Nanobody mutations against a YCII-related protein

The starting design is a 118-residue nanobody that sits across a helix and a nearby loop of its target, a YCII-related domain-containing protein from Mucorineae. All structures and binding outcomes here come from a model, and none is a measurement.

Target sequence: MLNKLISCSGFRQVTRRCFTTNGLVLDKKQFVVVVKDYEDSECLQRRLEIREKHLSKAHDAKDNGTLLAGGAILDDHASGKMKGSVLLVSAGSPEEVETMIKSDPYYKAKVWESWRIHPIKLAIGF

Starting nanobody: EVQLVESGGGLVQPGGSLRLSCTASGMISNIYFMGWYRQAPGNQRELAATIISDGRTIYADSVKGRFTISRDKNTVYLQMNSLKPEDTAVYYCHLLSLSSRGLSVDYWGQGTQVTVSS

In silico complex, binder last:
């Protein structure tokens, strides 16, 4: 009754069932997240010091479909001072989104102070 | 395409000085950051110093007071004084700018070795 999974001869590995949906984005809901950075004078230094770790996780999330797009929020385009982040994410719930935010290197390094999560439905894609 | 050309690395005794330079060439839009990261063997690459678009400088705590970064147009310099063995690393020039496609892009140099030992 369950024994067909025993061999796991590469055809029915447990890990494959974790990644069977080709439309991972289609099986989950979409959210936009607007994140505000801390406003202290040392926040930008903290951001730059951890940025490579943050980008590494962001690229992994993009590759697995949980991050659809991301970028920095600026004070204006002339100066380009980073003051926050915007994320377009695919997740099962706003609670999952909050967990992703709190696990991010920017949250742990006290770059990200607060955020708003908005459910969305993309009508035109990337 | 953007190219970063670094120079100035080498071998120096503790307490000595070195000056790194890096020139960016090619079609460069909006430079947001330009500076230096470093990577010691077995470690992750880390910020050393950078200049942001508004002229402010940012230093890692480990180099404050000993390193000075400056920029002249598309060239960035790192003056490294009072060098310690802990400063031994490959130093990479780094540029964050806007690409022709409107996305922010990180550009990295090939790296220049700095070795501080007696």

Numbering runs sequentially along each chain, not by an antibody scheme. Target residues are always marked as such; all others are the nanobody's.

Along the helix, Ile52 and Ile58 rest on target Leu44, Phe33 on target Leu48, and Leu96 on target Arg51. Asp106 and Arg45 form salt bridges with target Arg51 and Glu52, respectively. At the loop, Tyr32 touches target Gly80, and Arg56 lies near target Lys81. Each trial is compared with the parent sequence, the best design up to that point.

Trial 1. Problem: What does H94Q/D106Y do in CDR3? Solution: Predicted affinity falls sharply. The variant has no reliable pose, so its contacts are unknown. In the parent, His94 only grazes target Arg51, whereas Asp106 pairs with it through a charge that tyrosine lacks.

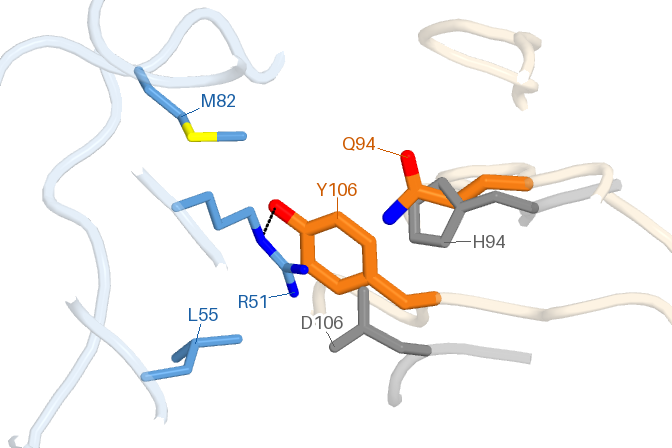
H94Q/D106Y near target Arg51, Leu55 and Met82, with old side chains gray, new ones orange and target residues blue. Here and below, any dashes link polar atoms that lie close in one sampled model; the text goes by what most predictions agree on, which may be fewer bonds.

Trial 2. Problem: How does I58R/D106L fare? Solution: It is a far poorer predicted binder, with no dependable placement. Leucine cannot keep the salt bridge to target Arg51, and arginine puts a charge where CDR2 packs against target Leu44 and Gln45. Either could be responsible.

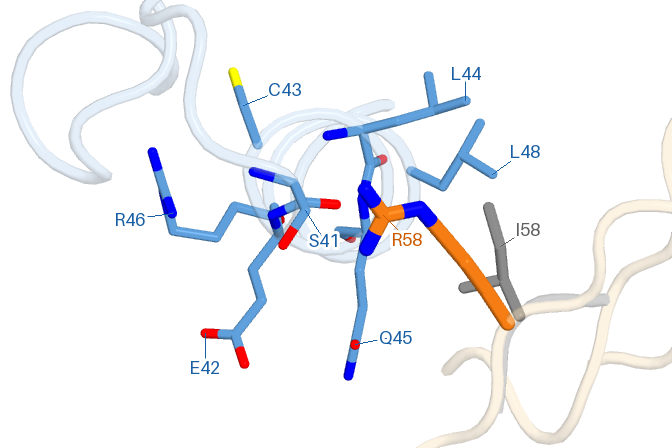
I58R, overlaid on the parent's pose, near target Leu44, Gln45 and Leu48.

Trial 3. Problem: What follows from F33T/D106N? Solution: The pair is expected to hurt badly, and the model cannot settle on a pose. Threonine is much smaller than the CDR1 ring covering target Leu48 and Met82. Asparagine keeps aspartate's shape but offers target Arg51 no charge.

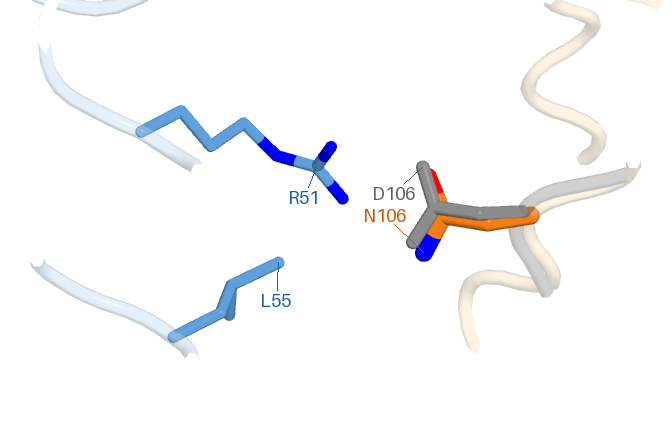
D106N, overlaid on the parent's pose, near target Arg51 and Leu55.

Trial 4. Problem: Where does I58P/L96A rank? Solution: It scores far below the parent, without a trustworthy pose. Proline constrains the backbone beside target Leu44 and Gln45, while alanine removes most of the side chain lying on target Arg51. Lost packing is a plausible cause.

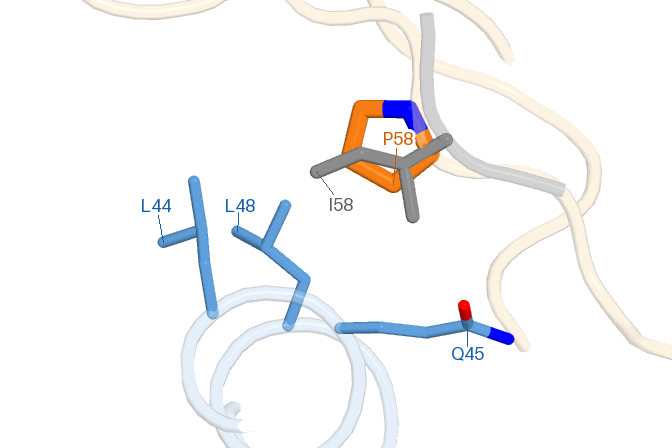
I58P near target Leu44, Gln45 and Leu48.

Trial 5. Problem: What does N30F/R56E do in CDR1 and CDR2? Solution: Predicted affinity rises. Asn30 has no steady contact, but Phe30 lies against target Ala78 and Gly80. Glu56 replaces a like-charge encounter with target Lys81 by a salt bridge. Both may contribute, and this variant becomes the parent sequence.

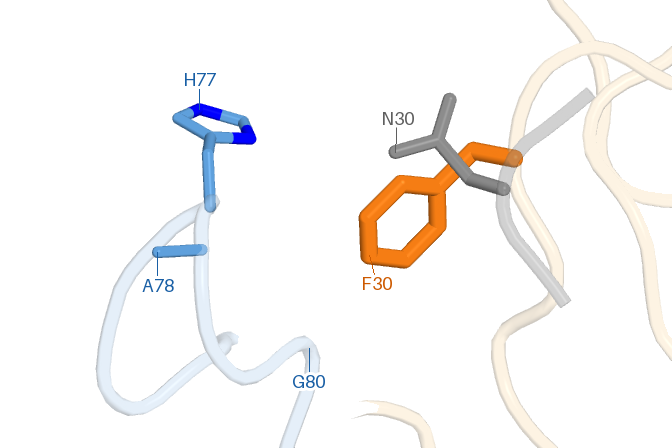
N30F near target His77, Ala78 and Gly80.

Trial 6. Problem: How does Y59P/D106N compare? Solution: It is expected to hurt greatly, and no clear pose emerges. The backbone of Tyr59 hydrogen-bonds to target Gln45, an arrangement that proline, with no amide hydrogen, may disrupt. The charge facing target Arg51 is also removed.

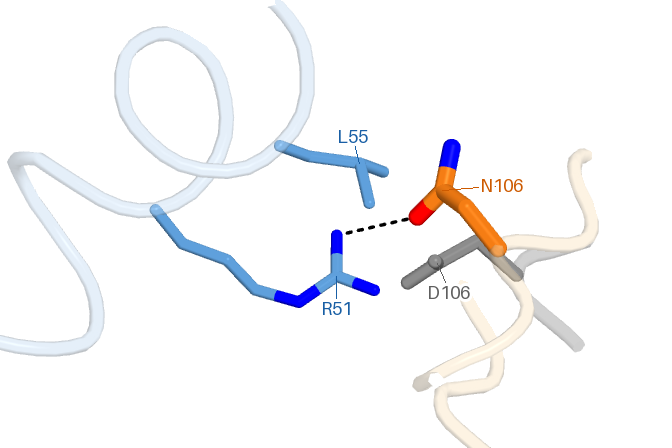
D106N near target Arg51 and Leu55.

Trial 7. Problem: What comes of Y32I/F33W/E56D? Solution: This is a much poorer predicted binder whose placement is uncertain. It removes the ring on target Gly80, enlarges the one on target Leu48 and Met82, and shortens the acid reaching target Lys81. The effects cannot be separated.

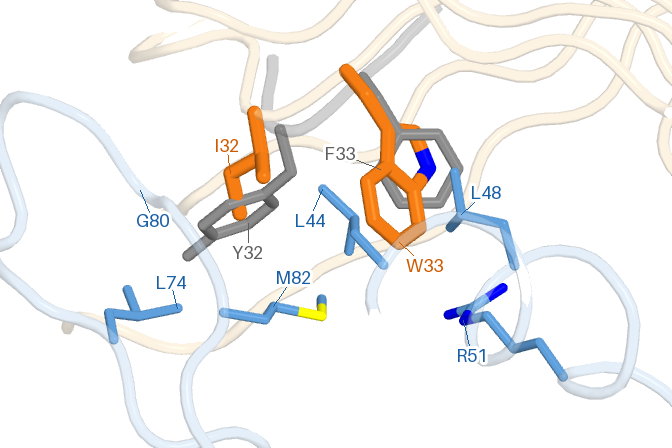
Y32I/F33W near target Leu48, Gly80 and Met82.

Trial 8. Problem: What is the effect of S53Y/D54E/D106L? Solution: Predicted affinity falls steeply, leaving no credible pose. In the parent, Ser53 hydrogen-bonds to the backbone of target Ser79, which Asp54 only brushes. Repeated losses on replacing Asp106 suggest that its salt bridge matters, though it is never mutated alone.

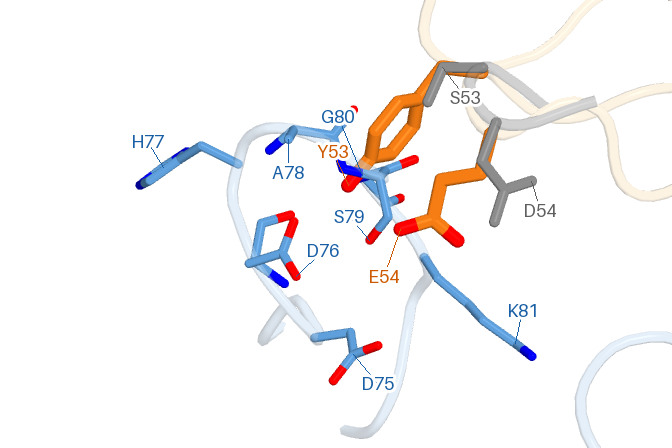
S53Y/D54E, overlaid on the parent's pose, near target Ala78, Ser79 and Gly80.

Trial 9. Problem: How does I52D/L96W perform? Solution: Its predicted binding scores far below the parent's. Asp52 turns packing on target Lys81 into a salt bridge, and Trp96 keeps target Arg51 while adding Met82. These contacts do not explain the loss, although burying a charge or a bulky ring may be costly.

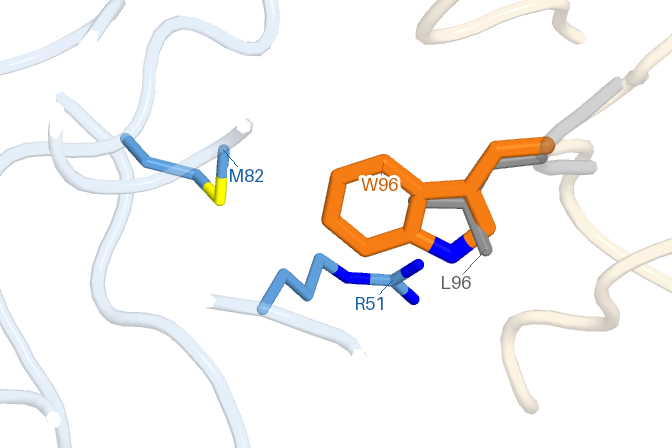
L96W near target Arg51 and Met82.

Trial 10. Problem: What does S104M/V105T do in CDR3? Solution: The pair is expected to help. Neither original residue holds a steady contact, nor does Thr105, but Met104 settles on target Ala72 and Met82. Its flexible, nonpolar side chain probably suits this patch. Both mutations pass into the parent sequence.

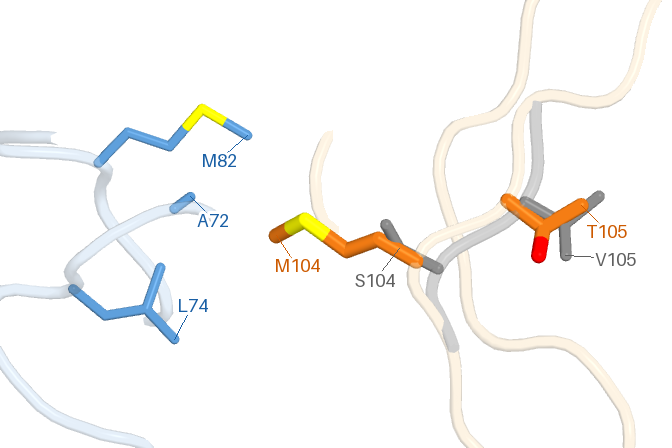
S104M/V105T near target Ala72, Leu74 and Met82.

Trial 11. Problem: What happens with Y59I/L96H? Solution: Predicted affinity falls a long way. Ile59 keeps the backbone hydrogen bond to target Gln45, and His96 hydrogen-bonds to target Arg51 instead of packing on it. Phe30 loses target Gly80, Met104 loses target Ala72, and Gln44 loses its bond to target Lys53, suggesting a wider shift.

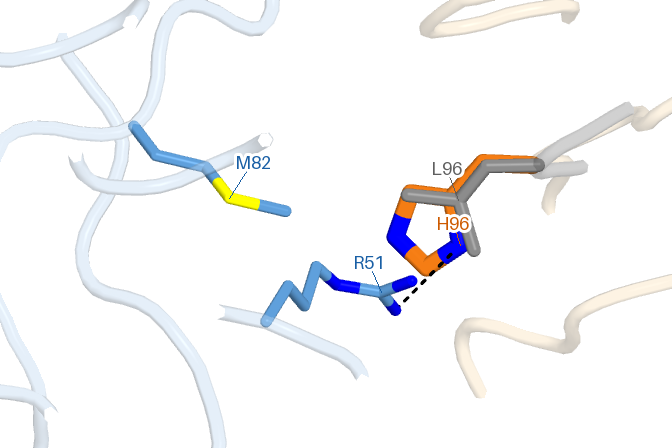
L96H near target Arg51 and Met82.

Trial 12. Problem: How does F30H/I58Q fare? Solution: It is a far poorer predicted binder. His30 only skims the loop where Phe30 rests on target Ala78 and Gly80. Gln58 keeps target Gln45 but trades Leu44 for Leu48. Both side chains become more polar, which may weaken packing.

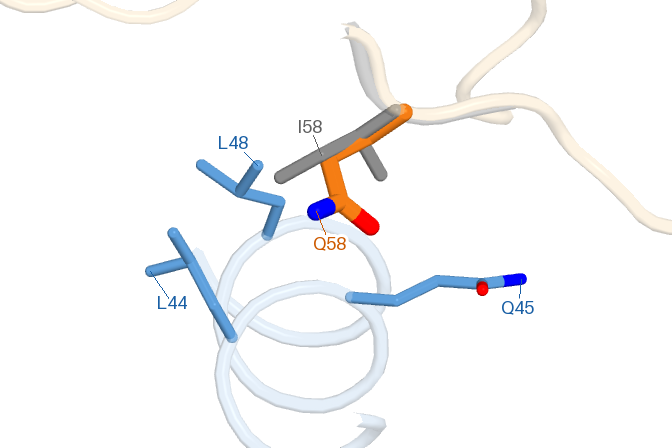
I58Q near target Leu44, Gln45 and Leu48.

Trial 13. Problem: What does Y32V/F33L do in CDR1? Solution: It is expected to hurt severely. Val32 still touches target Gly80, while Leu33 keeps target Leu48 but loses Met82. Thr50 gains target Leu48, Phe30 slides from target Ala78 and Gly80 to Ser79, and Asp61 loses its bond to target Gln45. Shrinking both neighbours may unsettle CDR1.

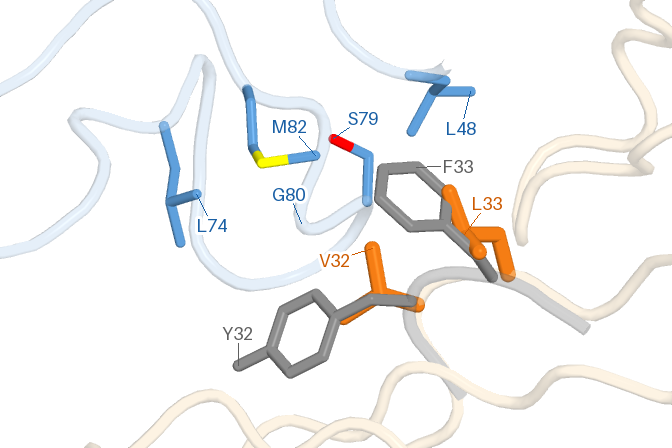
Y32V/F33L near target Leu48, Gly80 and Met82.

Trial 14. Problem: Where does F33L/T50A/S53K rank? Solution: It scores above the parent in the model and replaces it. Leu33 again gives up target Met82 and keeps Leu48, but now Leu96 picks up target Met82, perhaps compensating. Ala50, like threonine, only grazes target Leu48. Lys53 packs against target Ser79 in place of a hydrogen bond. Phe30, Ile52 and Lys64 lose target Ala78, Leu44 and Gln45, respectively, so the gain has no obvious source. Leu33 evidently depends on its context, which here includes Tyr32.

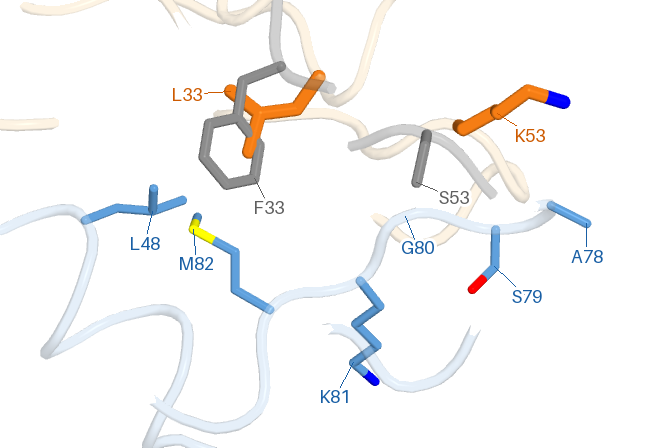
F33L/S53K near target Leu48, Ser79 and Met82.

Trial 15. Problem: What follows from Y32D/L33F? Solution: Predicted affinity falls heavily. Phe33 adds target Leu44 and Met82 to Leu48, but Asp32 hardly reaches target Gly80. Since earlier parents carry Phe33, exchanging the tyrosine ring for a small charged group seems the likelier cause.

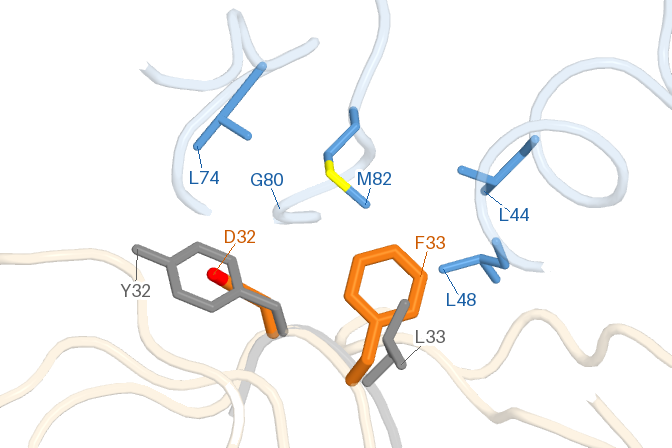
Y32D/L33F near target Leu44, Leu48, Gly80 and Met82.

Trial 16. Problem: How does F30L/Y32F/L33W compare? Solution: It is a much poorer predicted binder. Leu30 keeps only a trace of Phe30's already light loop contact. Phe32 adds target Leu74, and Trp33 adds target Arg51 and Met82. Amid gains elsewhere, Leu96 loses target Met82 and Ile52 loses target Lys81, so tryptophan may be crowding its neighbours.

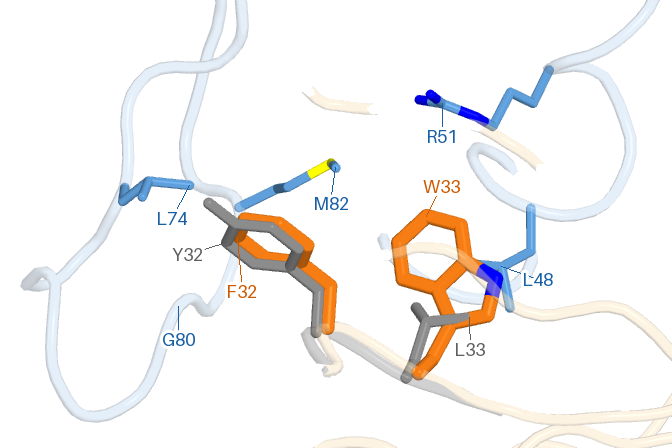
Y32F/L33W near target Leu48, Arg51, Leu74 and Met82.

Trial 17. Problem: What is the effect of F30L/A50Y/E56A? Solution: The combination is expected to hurt greatly. Leu30 leaves the loop, and Ala56 cannot pair with target Lys81. Tyr50 and Leu47 gain packing on target Leu48, Ile52 regains target Leu44, and Lys53 bonds to the backbone of target Ala78, apparently without making up for the losses.

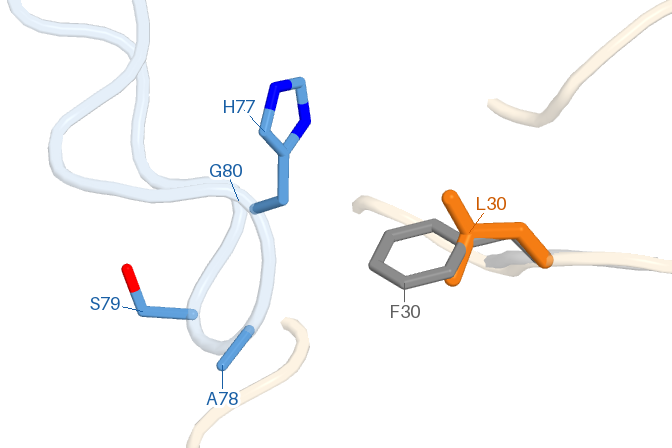
F30L near target His77, Ala78, Ser79 and Gly80.

The best design comes from trial 14 and carries N30F/F33L/T50A/S53K/R56E/S104M/V105T. It is a far better predicted binder than the start, with a confidently modelled interface.

Final nanobody: EVQLVESGGGLVQPGGSLRLSCTASGMISFIYLMGWYRQAPGNQRELAAAIIKDGETIYADSVKGRFTISRDKNTVYLQMNSLKPEDTAVYYCHLLSLSSRGLMTDYWGQGTQVTVSS

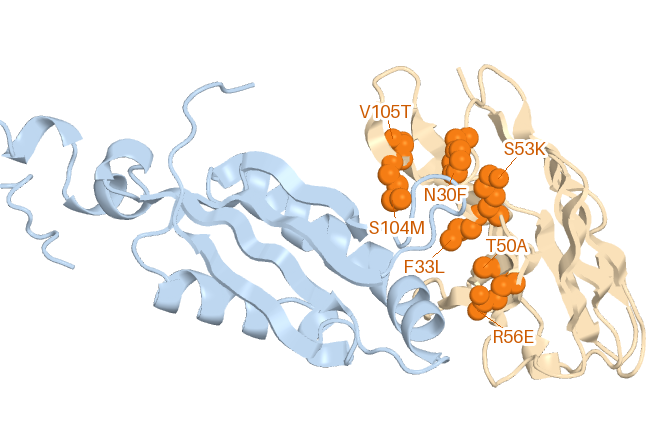
The final complex, with the target pale blue, the nanobody pale orange and side chains that differ from the start as orange spheres.

Because mutations always come in groups, the preferences at single positions are inferences. The predictions favor complementary charges: Asp106 for target Arg51, Glu56 for target Lys81, and the untested Arg45 for target Glu52. They also favor moderately sized nonpolar side chains: Ile58 on target Leu44 and Gln45, Leu33 or Phe33 on target Leu48, Leu96 on target Arg51 and Met82, and Met104 on target Ala72 and Met82. Beside the target loop they favor Tyr32, Phe30 and Ile52, while Tyr59 holds target Gln45 through its backbone.

The predictions argue against neutralizing Asp106, replacing Tyr32, or introducing proline at 58 or 59, tryptophan at 33 or 96, or polar groups at 52, 58 or 96. Extra contacts alone do not guarantee higher predicted affinity.